# Side-chain substitutions in a minibinder against a GT-D fold protein

The target was a glycosyltransferase GT-D fold domain-containing protein from Bacteroidota.

Target sequence: MFEIVKVFLWRVLNFPKIRKEYNKTKASRSKLNILTSEATISHILKYNCSVSRFGDGEFQMMGHYVAQGNEQNFGVDTFQNYDVKLAERLLEVFQSSLNNHLVCMPYAFKDSAVSKLGARMFWEREWNGRIEMLKNLNLDRLFGDTNFTRFYMDRLDIKNYPEYIKHLKKIWQDKDLLIVEGKMSRLGVGNDMFDNTKSIERLLCPPQNAFQLYDTILEKVKRNGENKLILVALGHTATVLTYDLSAAGHQAIDIGHVDIEYEWYKLGAKKKVKVPNKYVNEVMQGRIDKADFDSVYQSQIIDEIQTI

Starting binder sequence: MEERLKKAGIAESFIKLILKFADAVLKGEVNIKEIKEEAKRLVEADDDPDNDYYKDFLVFYLKDYEDEYG

The two are predicted to dock like this:
């Protein structure tokens, strides 16, 4: 009761200003060629393309680099420590024109109405904070929707979750998968998200700061990913890794948060909650370092890449 | 709170509804259908485009509240 009123009144006081600023940029936003989530999936299915996704964290790192390390971003925290090489690679990937590789930006930048109120306010504020950097970059290109993997918790525009999930699952239908993930991510473990695949193998990476091992990760993924669909859940590192794998002739998709979204959908969750045996960064009690044994999962692990 | 809402540039008719809703939530006495109807009336009567932000917010929030709490 009291917390509901606090959140309500805070939003009343802040959302009008954010929305007013967002509305001033309608002409700029209208020019963005960003696919919807549904069209993004259709594009992947049509071309069997690779995908690099740019969300708020990637833009934050790029923004810090463009400001030449200026620490004007007080109060913003990320799982990846700022790394100048990672920031340079993110800028390279964002402006790239690699064949059969789709760069994604949030569709909610173009039209925030796809989001529930809290997320709508978040994406409007993010756009307002990033427009000065973005307008100095090449935006005259096709983008996919970064949030095609975040189809449930914060979405208003997805009216039929079973049909959306069915469409999404076509991406890995009858494919041999290589999943490249942080140690506790456990994509698909305990659910049926990937039950329509031919096989699953897993490369485990450090859950945070994976970019420090980038060359080793890239080498091992290239070696083990031949003739496989590569799904990557590795934060900002995934954005760069899928680009380099695409350049090497692989199909690699930054699949991000999709499994946690599926778990929240299956739970009918009304808010972000912990998921048993899986790392959930958005919930303090979901930041696990230990999980129940699962023999199928263990049999799928082909390597674990660790700091030496 | 009323003074903060005025300083934020929110029109007085919308301030009254906002505080009425907040009070109803605190008391556990929300008639969400009545609150939504009052919001619709205020939105339809207001022709100042500078207020569109508050209209959008109220419409979306009250719908979310009804969907979650009925």
């Amino acid at each position: 009761m009291f917390e509901i009123v606090k959140v309500f009144l805070w939003r009343v006081l802040n959302f009008p200003k954010i929305r007013k600023e967002y509305n001033k940029t309608k002409a700029s936003r209208s020019k963005l060629n960003i696919l919807t989530s549904e069209a993004t999936i259709s594009h992947i299915l049509k071309y069997n393309c690779s995908v690099s996704r740019f969300g708020d964290g990637e833009f934050q790192m790029m923004g810090h680099y463009v400001a030449q390390g200026n620490e004007q971003n007080f109060g913003v925290d990320t799982f990846q420590n700022y790394d100048v090489k990672l920031a340079e690679r993110l800028l390279e990937v964002f402006q790239s024109s690699l064949n059969n590789h789709l760069v994604c930006m949030p569709y909610a930048f173009k039209d925030s109405a796809v989001s529930k109120l809290g997320a709508r306010m978040f994406w409007e504020r993010e756009w307002n904070g990033r427009i000065e950097m973005l307008k100095n970059l090449n935006l005259d290109r096709l983008f996919g929707d970064t949030n095609f993997t975040r189809f449930y918790m914060d979405r208003l525009d997805i009216k039929n979750y079973p049909e959306y999930i069915k469409h999404l699952k076509k991406i890995w239908q009858d494919k041999d998968l290589l999943i490249v993930e942080g140690k506790m991510s456990r994509l698909g473990v305990g659910n049926d998200m990937f039950d329509n695949t031919k096989s699953i193998e897993r490369l485990l990476c450090p859950p945070q700061n994976a970019f420090q091992l980038y060359d080793t990760i890239l080498e091992k993924v290239k070696r083990n990913g031949e003739n496989k669909l590569i799904l990557v859940a590795l934060g900002h590192t995934a954005t760069v890794l899928t680009y380099d794998l695409s350049a090497a002739g692989h199909q690699a998709i930054d699949i991000g948060h999709v499994d946690i979204e599926y778990e929240w959908y299956k739970l009918g969750a009304k808010k972000k909650v912990k998921v048993p045996n899986k790392y959930v960064n958005e919930v303090m009690q979901g930041r696990i370092d230990k999980a129940d044994f699962d023999s199928v999962y263990q049999s799928q692990i082909i390597d674990e890449i660790q700091t030496i | 709170m009323e003074e903060r809402l005025k300083k934020a540039g929110i029109a007085e008719s919308f301030i009254k509804l906002i505080l009425k809703f907040a009070d109803a939530v605190l008391k556990g006495e929300v008639n969400i259908k009545e609150i939504k109807e009052e919001a619709k009336r205020l939105v339809e009567a207001d022709d100042d485009p500078d207020n569109d932000y508050y209209k959008d917010f109220l419409v979306f929030y009250l719908k979310d509240y009804e969907d979650e709490y009925g």

Nothing was measured experimentally; all structures and effects on binding were computational predictions.

## 1. Tyr53→Gln

The substitution Tyr53→Gln, in helix 4 of the binder, was predicted to be neutral relative to the starting design and was not kept. Tyrosine lay against target Pro16, Arg19 and Lys20, whereas glutamine reached only Pro16. Binder Phe60 also gained a contact with target Leu117. The broad reach of the tyrosine ring appeared to be dispensable in this design.

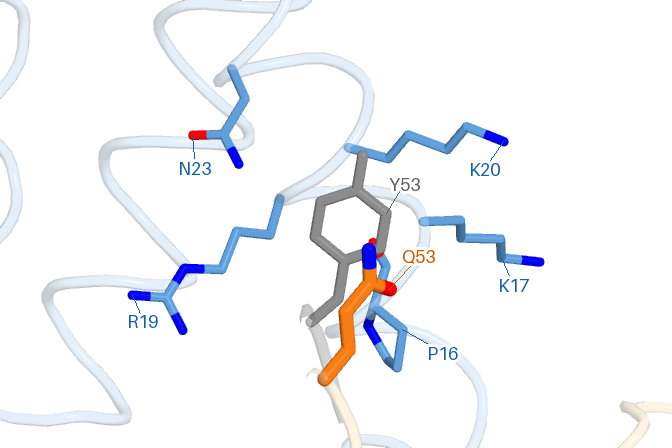
Binder Tyr53→Gln, with the old side chain in gray, the new one in orange, and target residues including Pro16, Arg19 and Lys20 in blue. Only one of the repeated predictions is pictured each time, with dashes for its possible hydrogen bonds; a bond that most other predictions lack is treated as absent in the text.

## 2. Asp64→Asn

Asp64→Asn, further along binder helix 4, came out level with the starting design in the prediction and was set aside. Aspartate only grazed target Leu117, and asparagine made no consistent target contact, although binder Phe60 again met that leucine. Because the substitution removed a charge while preserving size, the short carboxylate probably contributed little.

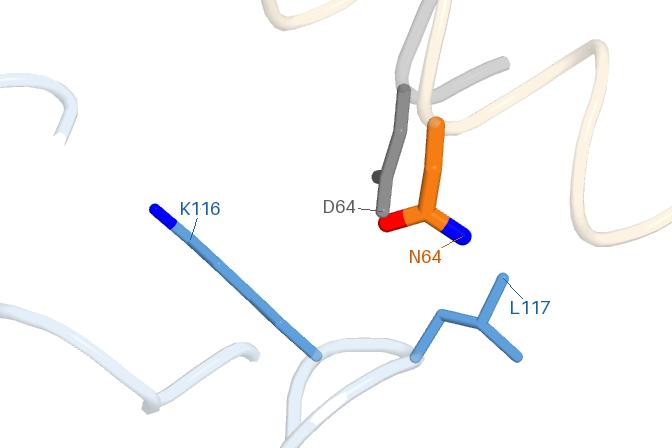
Binder Asp64→Asn beside target Lys116 and Leu117.

## 3. Tyr53→Thr

Tyr53→Thr was expected neither to help nor to hurt, so the starting design stood. Like glutamine, threonine kept the contact with target Pro16 and gave up those with Arg19 and Lys20. Tolerance of both a flexible amide and a short, branched alcohol suggested that binder position 53 did not require an aromatic ring.

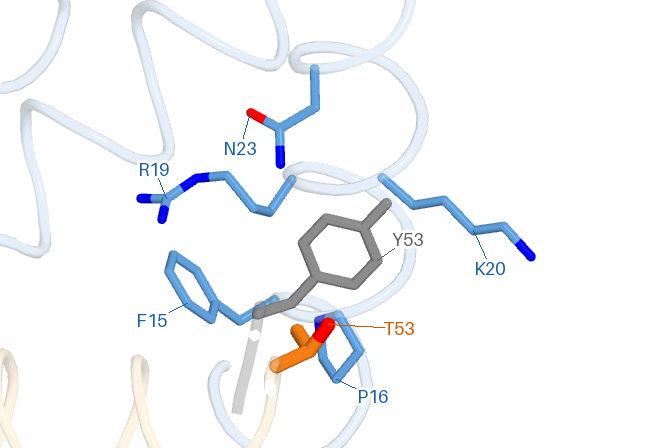
Binder Tyr53→Thr with target Pro16, Arg19, Lys20 and their neighbors.

## 4. Ala22→Met

In binder helix 2, Ala22→Met was predicted to be harmless but offered no advantage, and it was not adopted. Alanine scarcely reached target Val5, while methionine rested against both Val5 and Phe8. The added nonpolar contact looked chemically suitable, and the contacts alone did not explain why it brought no benefit.

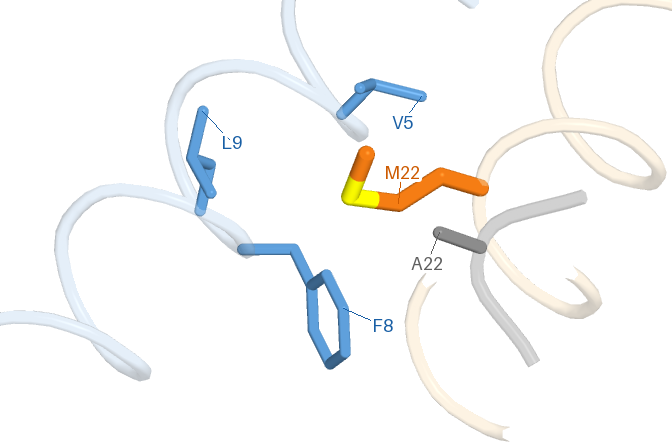
Binder Ala22→Met near target Val5, Phe8 and Leu9.

## 5. Phe21→Tyr

The neighboring substitution Phe21→Tyr was computed to be unfavorable and was rejected. Phenylalanine extended from binder helix 2 to the ring of target Phe8. With tyrosine, the binder could not be placed reliably, leaving its contacts unknown. One possible reason was that the added hydroxyl would enter a nonpolar environment without a hydrogen-bonding partner.

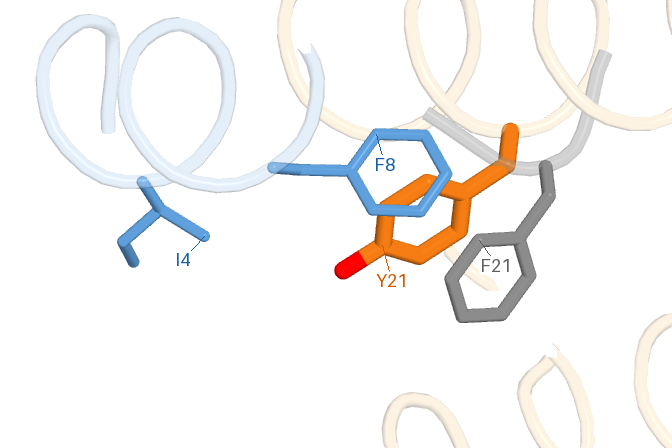
Binder Phe21→Tyr with target Ile4 and Phe8.

## 6. Ala22→Val

The Ala22→Val variant was predicted to be neutral, and alanine was retained. Valine extended the marginal contact with target Val5 into packing against Val5, Phe8 and Leu9. Elsewhere, binder Phe60 gained target Leu117, while binder Leu26 lost target Phe2. Together with the methionine result, this suggested that position 22 had room for more hydrophobic bulk but little need of it.

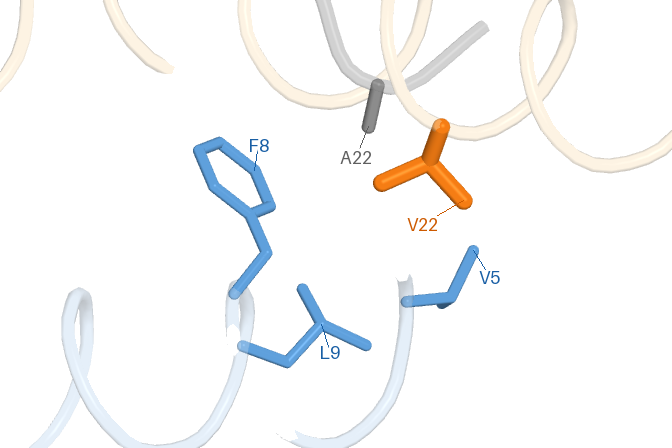
Binder Ala22→Val alongside target Val5, Phe8 and Leu9.

## 7. Phe21→Trp

Phe21→Trp came out behind the starting design in the prediction and was discarded. The original ring met target Phe8, but the tryptophan variant had no dependable bound arrangement. Since tyrosine and tryptophan each add both size and a polar group, either crowding or buried polarity could have been responsible.

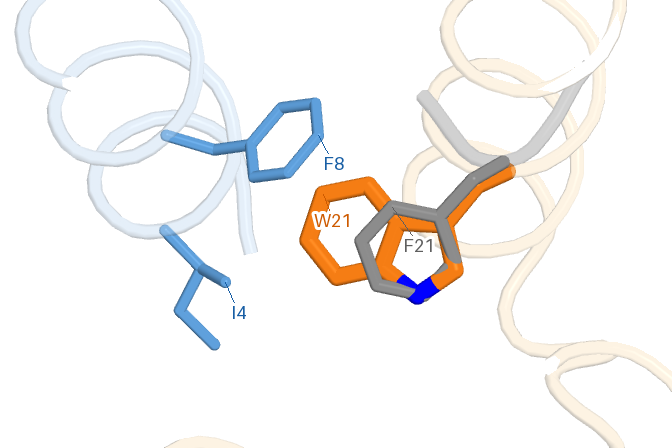
Binder Phe21→Trp with target Ile4 and Phe8.

## 8. Phe60→Thr

Phe60→Thr, in binder helix 4, was predicted to be beneficial, and this variant became the best design so far. Phenylalanine had leaned on target Arg120, whereas threonine sat against target Leu117. Contact with that leucine was unlikely to be the whole explanation, because Phe60 had also reached it in several neutral variants. Removing a bulky ring may have let the binder helix settle more comfortably against the target.

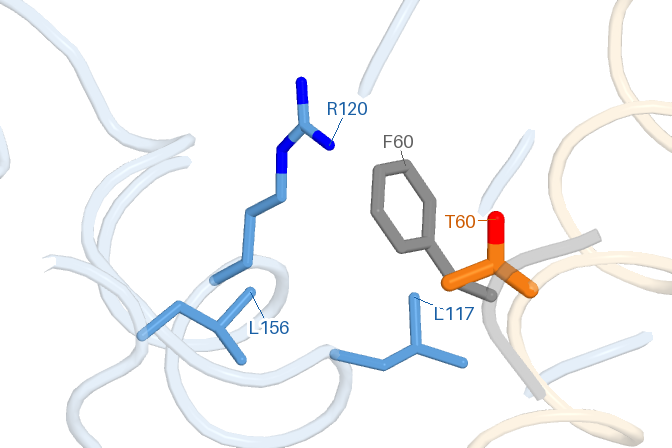
Binder Phe60→Thr among target Leu117, Arg120 and Leu156.

## 9. Tyr61→Trp

Introduced into the Thr60 design, Tyr61→Trp was expected to hurt and was not carried forward. From binder helix 4, tyrosine spanned target Phe8 and Leu117, residues distant in sequence but close in space. The placement of the tryptophan variant was uncertain. Its wider indole ring may have been too large for the space between those side chains.

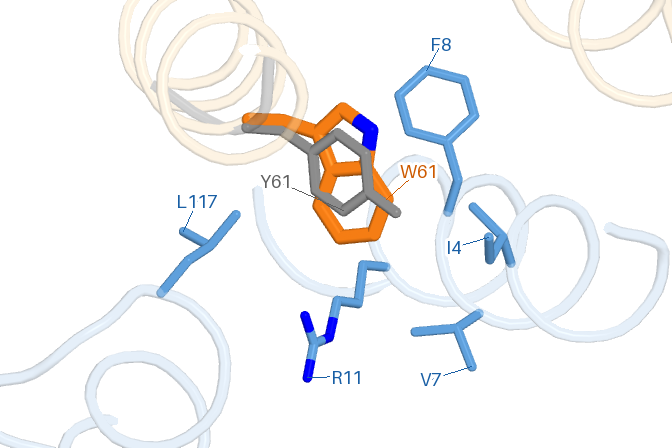
Binder Tyr61→Trp with target residues including Phe8, Arg11 and Leu117.

## 10. Phe57→Gln

Phe57→Gln was predicted to be strongly deleterious, leaving the Thr60 design in place. Phe57, in binder helix 4, was surrounded by target Phe8, Arg11, Val12, Phe15 and Leu117, and no trustworthy complex emerged with glutamine. A polar amide was presumably a poor replacement for a ring in this largely hydrophobic hollow, where even arginine can offer a nonpolar stalk.

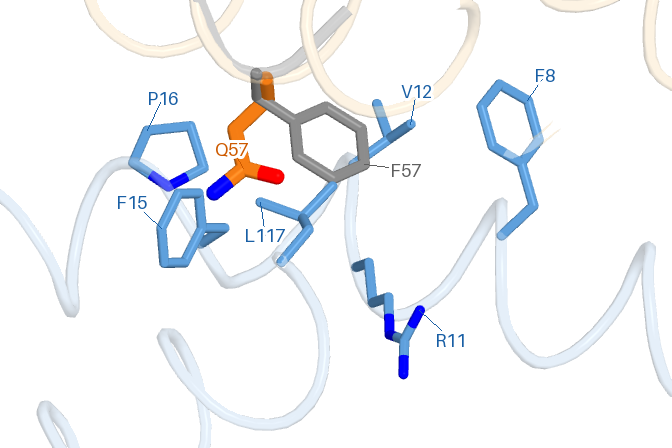
Binder Phe57→Gln, superimposed on the earlier design's pose, with target residues including Phe8, Val12, Phe15 and Leu117.

## 11. Ile18→Met

Ile18→Met, in binder helix 2, was computed to be unfavorable against the best design so far and was dropped. Both side chains contacted target Phe8 and Val12, and the variant added packing between binder Ala22 and target Val5. These contacts did not account for the setback.

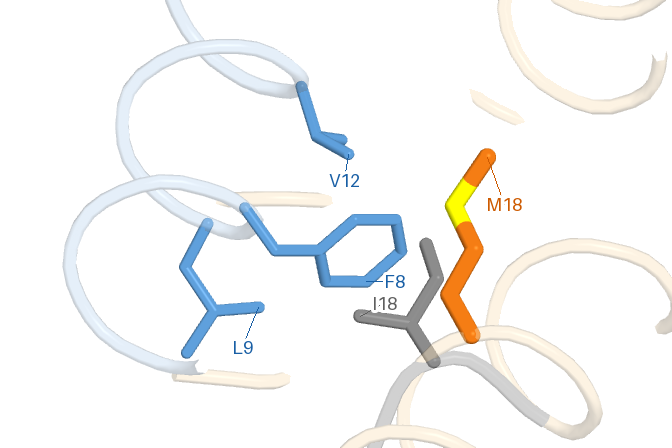
Binder Ile18→Met facing target Phe8, Leu9 and Val12.

## 12. Asp64→Glu

Asp64→Glu came out far ahead in the prediction and joined Thr60 in the best design so far. Where aspartate had only brushed target Leu117, glutamate lay against Lys116 and Leu117 and formed a hydrogen bond to the Leu117 backbone.

The target passed from a loop into a helix at this point, and the first turn of a helix typically offers free backbone NH groups to an acceptor. The extra methylene of glutamate probably brought its carboxylate within range. That reading also fitted the neutral result with asparagine, which was as short as aspartate.

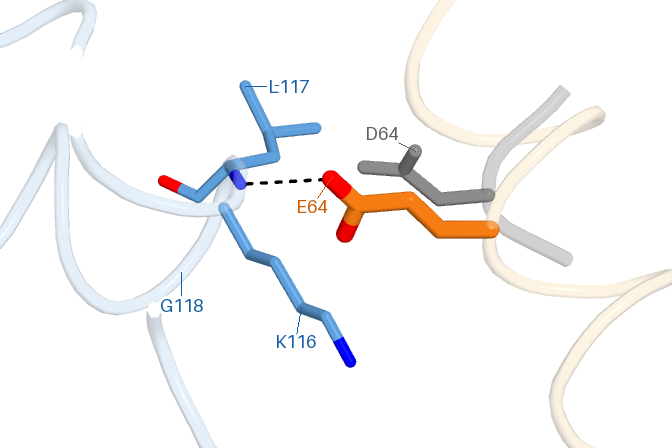
Binder Asp64→Glu beside target Lys116, Leu117 and Gly118.

## 13. Phe21→Trp

Repeated in the design carrying Thr60 and Glu64, Phe21→Trp was predicted to be very harmful, and phenylalanine was kept. Phe21 still contacted target Phe8 in the parent design, while tryptophan again left the binding geometry unresolved. The gains on binder helix 4 apparently did not relax the requirements of this helix 2 position.

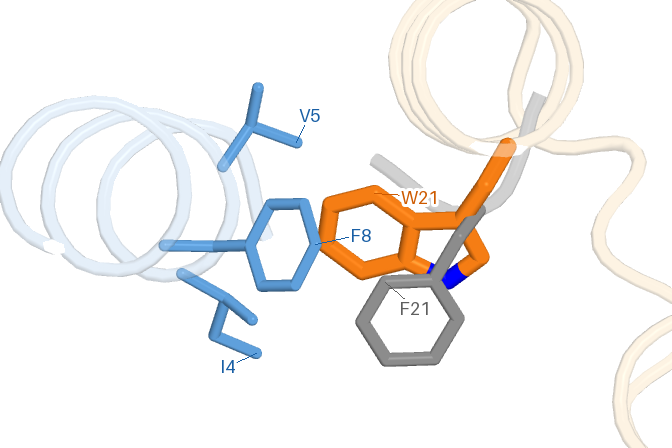
Binder Phe21→Trp near target Ile4, Val5 and Phe8.

## 14. Asp56→Glu

Asp56→Glu, in binder helix 4, was computed to be highly favorable and was carried forward with Thr60 and Glu64. Asp56 had formed a salt bridge with target Arg19 in the starting design, but by this stage it made only glancing contact with Arg19 and Arg120. Glutamate formed salt bridges with both arginines and rested against target Phe15.

Elsewhere, binder Tyr54 gained a contact with target Pro16, while binder Met1 and Arg4 lost theirs with target Leu13. As the charge was unchanged, the benefit most plausibly came from reach, with the longer side chain delivering its carboxylate to the arginines and offering more nonpolar surface along the way.

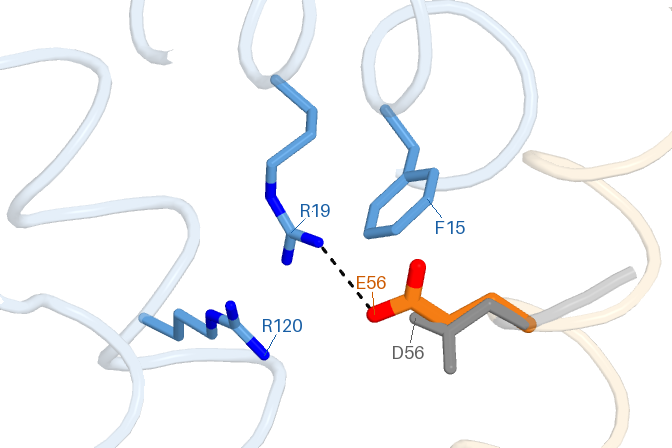
Binder Asp56→Glu with target Phe15, Arg19 and Arg120.

## 15. Phe57→Leu

The Phe57→Leu variant fell far behind the best design so far in the prediction and was rejected. Phenylalanine had occupied the hollow formed by target Phe8, Arg11, Val12, Phe15 and Leu117, whereas the leucine variant could not be positioned with any certainty. Leucine preserved hydrophobicity, so this result and the glutamine one together implied a need for the size and flat shape of the ring.

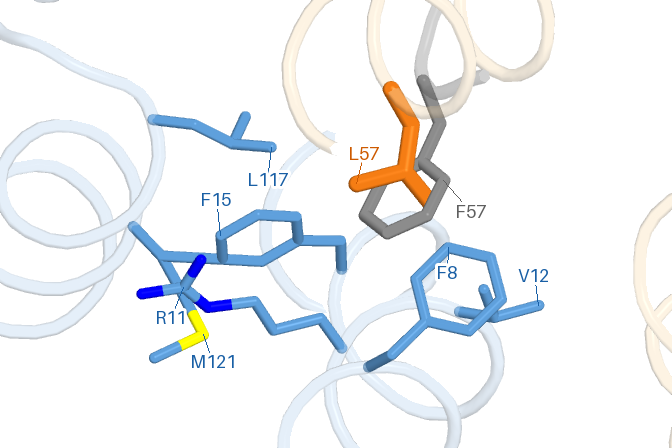
Binder Phe57→Leu among target Phe8, Arg11, Val12, Phe15, Leu117 and Met121.

## 16. Tyr54→Phe

Tyr54→Phe, in binder helix 4, was predicted to be deleterious and was not retained. Tyrosine lay against target Pro16, while phenylalanine only skimmed target Val12 and Phe15. Binder Ile18, Tyr53 and Glu56 also lost their packing against target Val12, Pro16 and Phe15, respectively.

In exchange, binder Arg4 regained target Leu13 and binder Tyr53 formed a hydrogen bond to target Asn23. Removing the hydroxyl may have shifted how the binder sat, although no hydrogen bond from Tyr54 to the target had been identified.

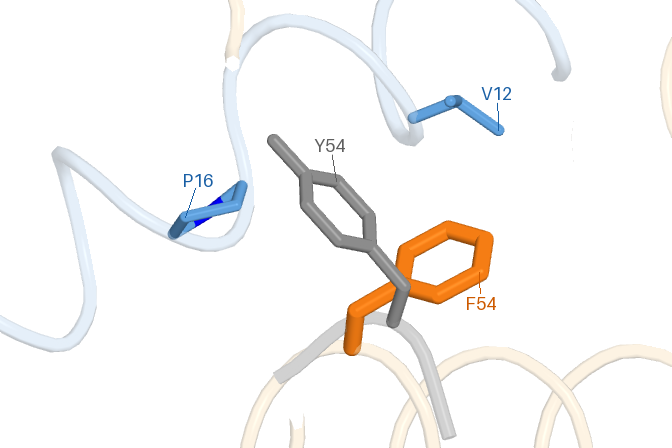
Binder Tyr54→Phe beside target Val12 and Pro16.

## 17. Ile18→Met

In the design carrying Glu56, Thr60 and Glu64, Ile18→Met was predicted to be neutral, and isoleucine stayed. Methionine again preserved the contacts with target Phe8 and Val12. Binder Met1 gained target Phe8 and binder Arg4 gained target Leu9 and Leu13, while binder Leu5 lost Leu13. The contrast with variant 11 suggested that the cost of this substitution depended on the rest of the binder.

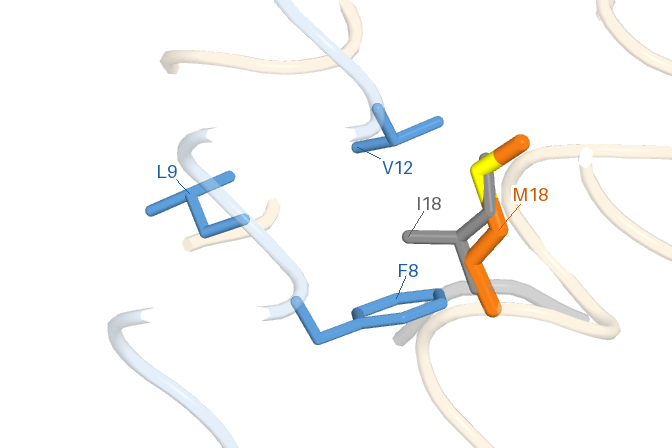
Binder Ile18→Met with target Phe8, Leu9 and Val12.

## The resulting design and the preferences of the target

The best design overall combined Asp56→Glu, Phe60→Thr and Asp64→Glu. It came out far ahead of the starting design in the prediction, and its interface was modelled with confidence.

Final binder sequence: MEERLKKAGIAESFIKLILKFADAVLKGEVNIKEIKEEAKRLVEADDDPDNDYYKEFLVTYLKEYEDEYG

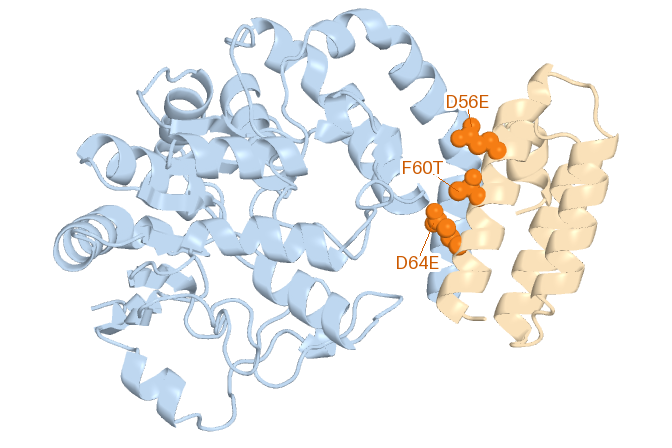
The final complex, with the target in pale blue, the binder in pale orange, and side chains that differ from the starting design as orange spheres.

The predictions favored an aromatic core around target Phe8, built from binder Phe21, Phe57 and Tyr61. Phe57 tolerated neither glutamine nor leucine, and enlarging the rings at positions 21 and 61 was also unfavorable. Beside this core, tyrosine was preferred to phenylalanine at binder position 54, and isoleucine was the safer choice at 18. Binder Val25, Leu26 and Tyr69 covered the target's hydrophobic N-terminal residues, but were not varied.

The largest predicted gains came from long acidic side chains on binder helix 4, with Glu56 reaching target Arg19 and Arg120, and Glu64 reaching the backbone of target Leu117. Between them, the predictions favored a small threonine over phenylalanine at binder position 60. Binder positions 22 and 53 accepted the alternatives tried without improving, so extra contact did not by itself make a better design. Overall, the predictions favored keeping the core rings at their original size and polarity, avoiding a bulky ring at position 60, and choosing glutamate over the shorter aspartate at positions 56 and 64.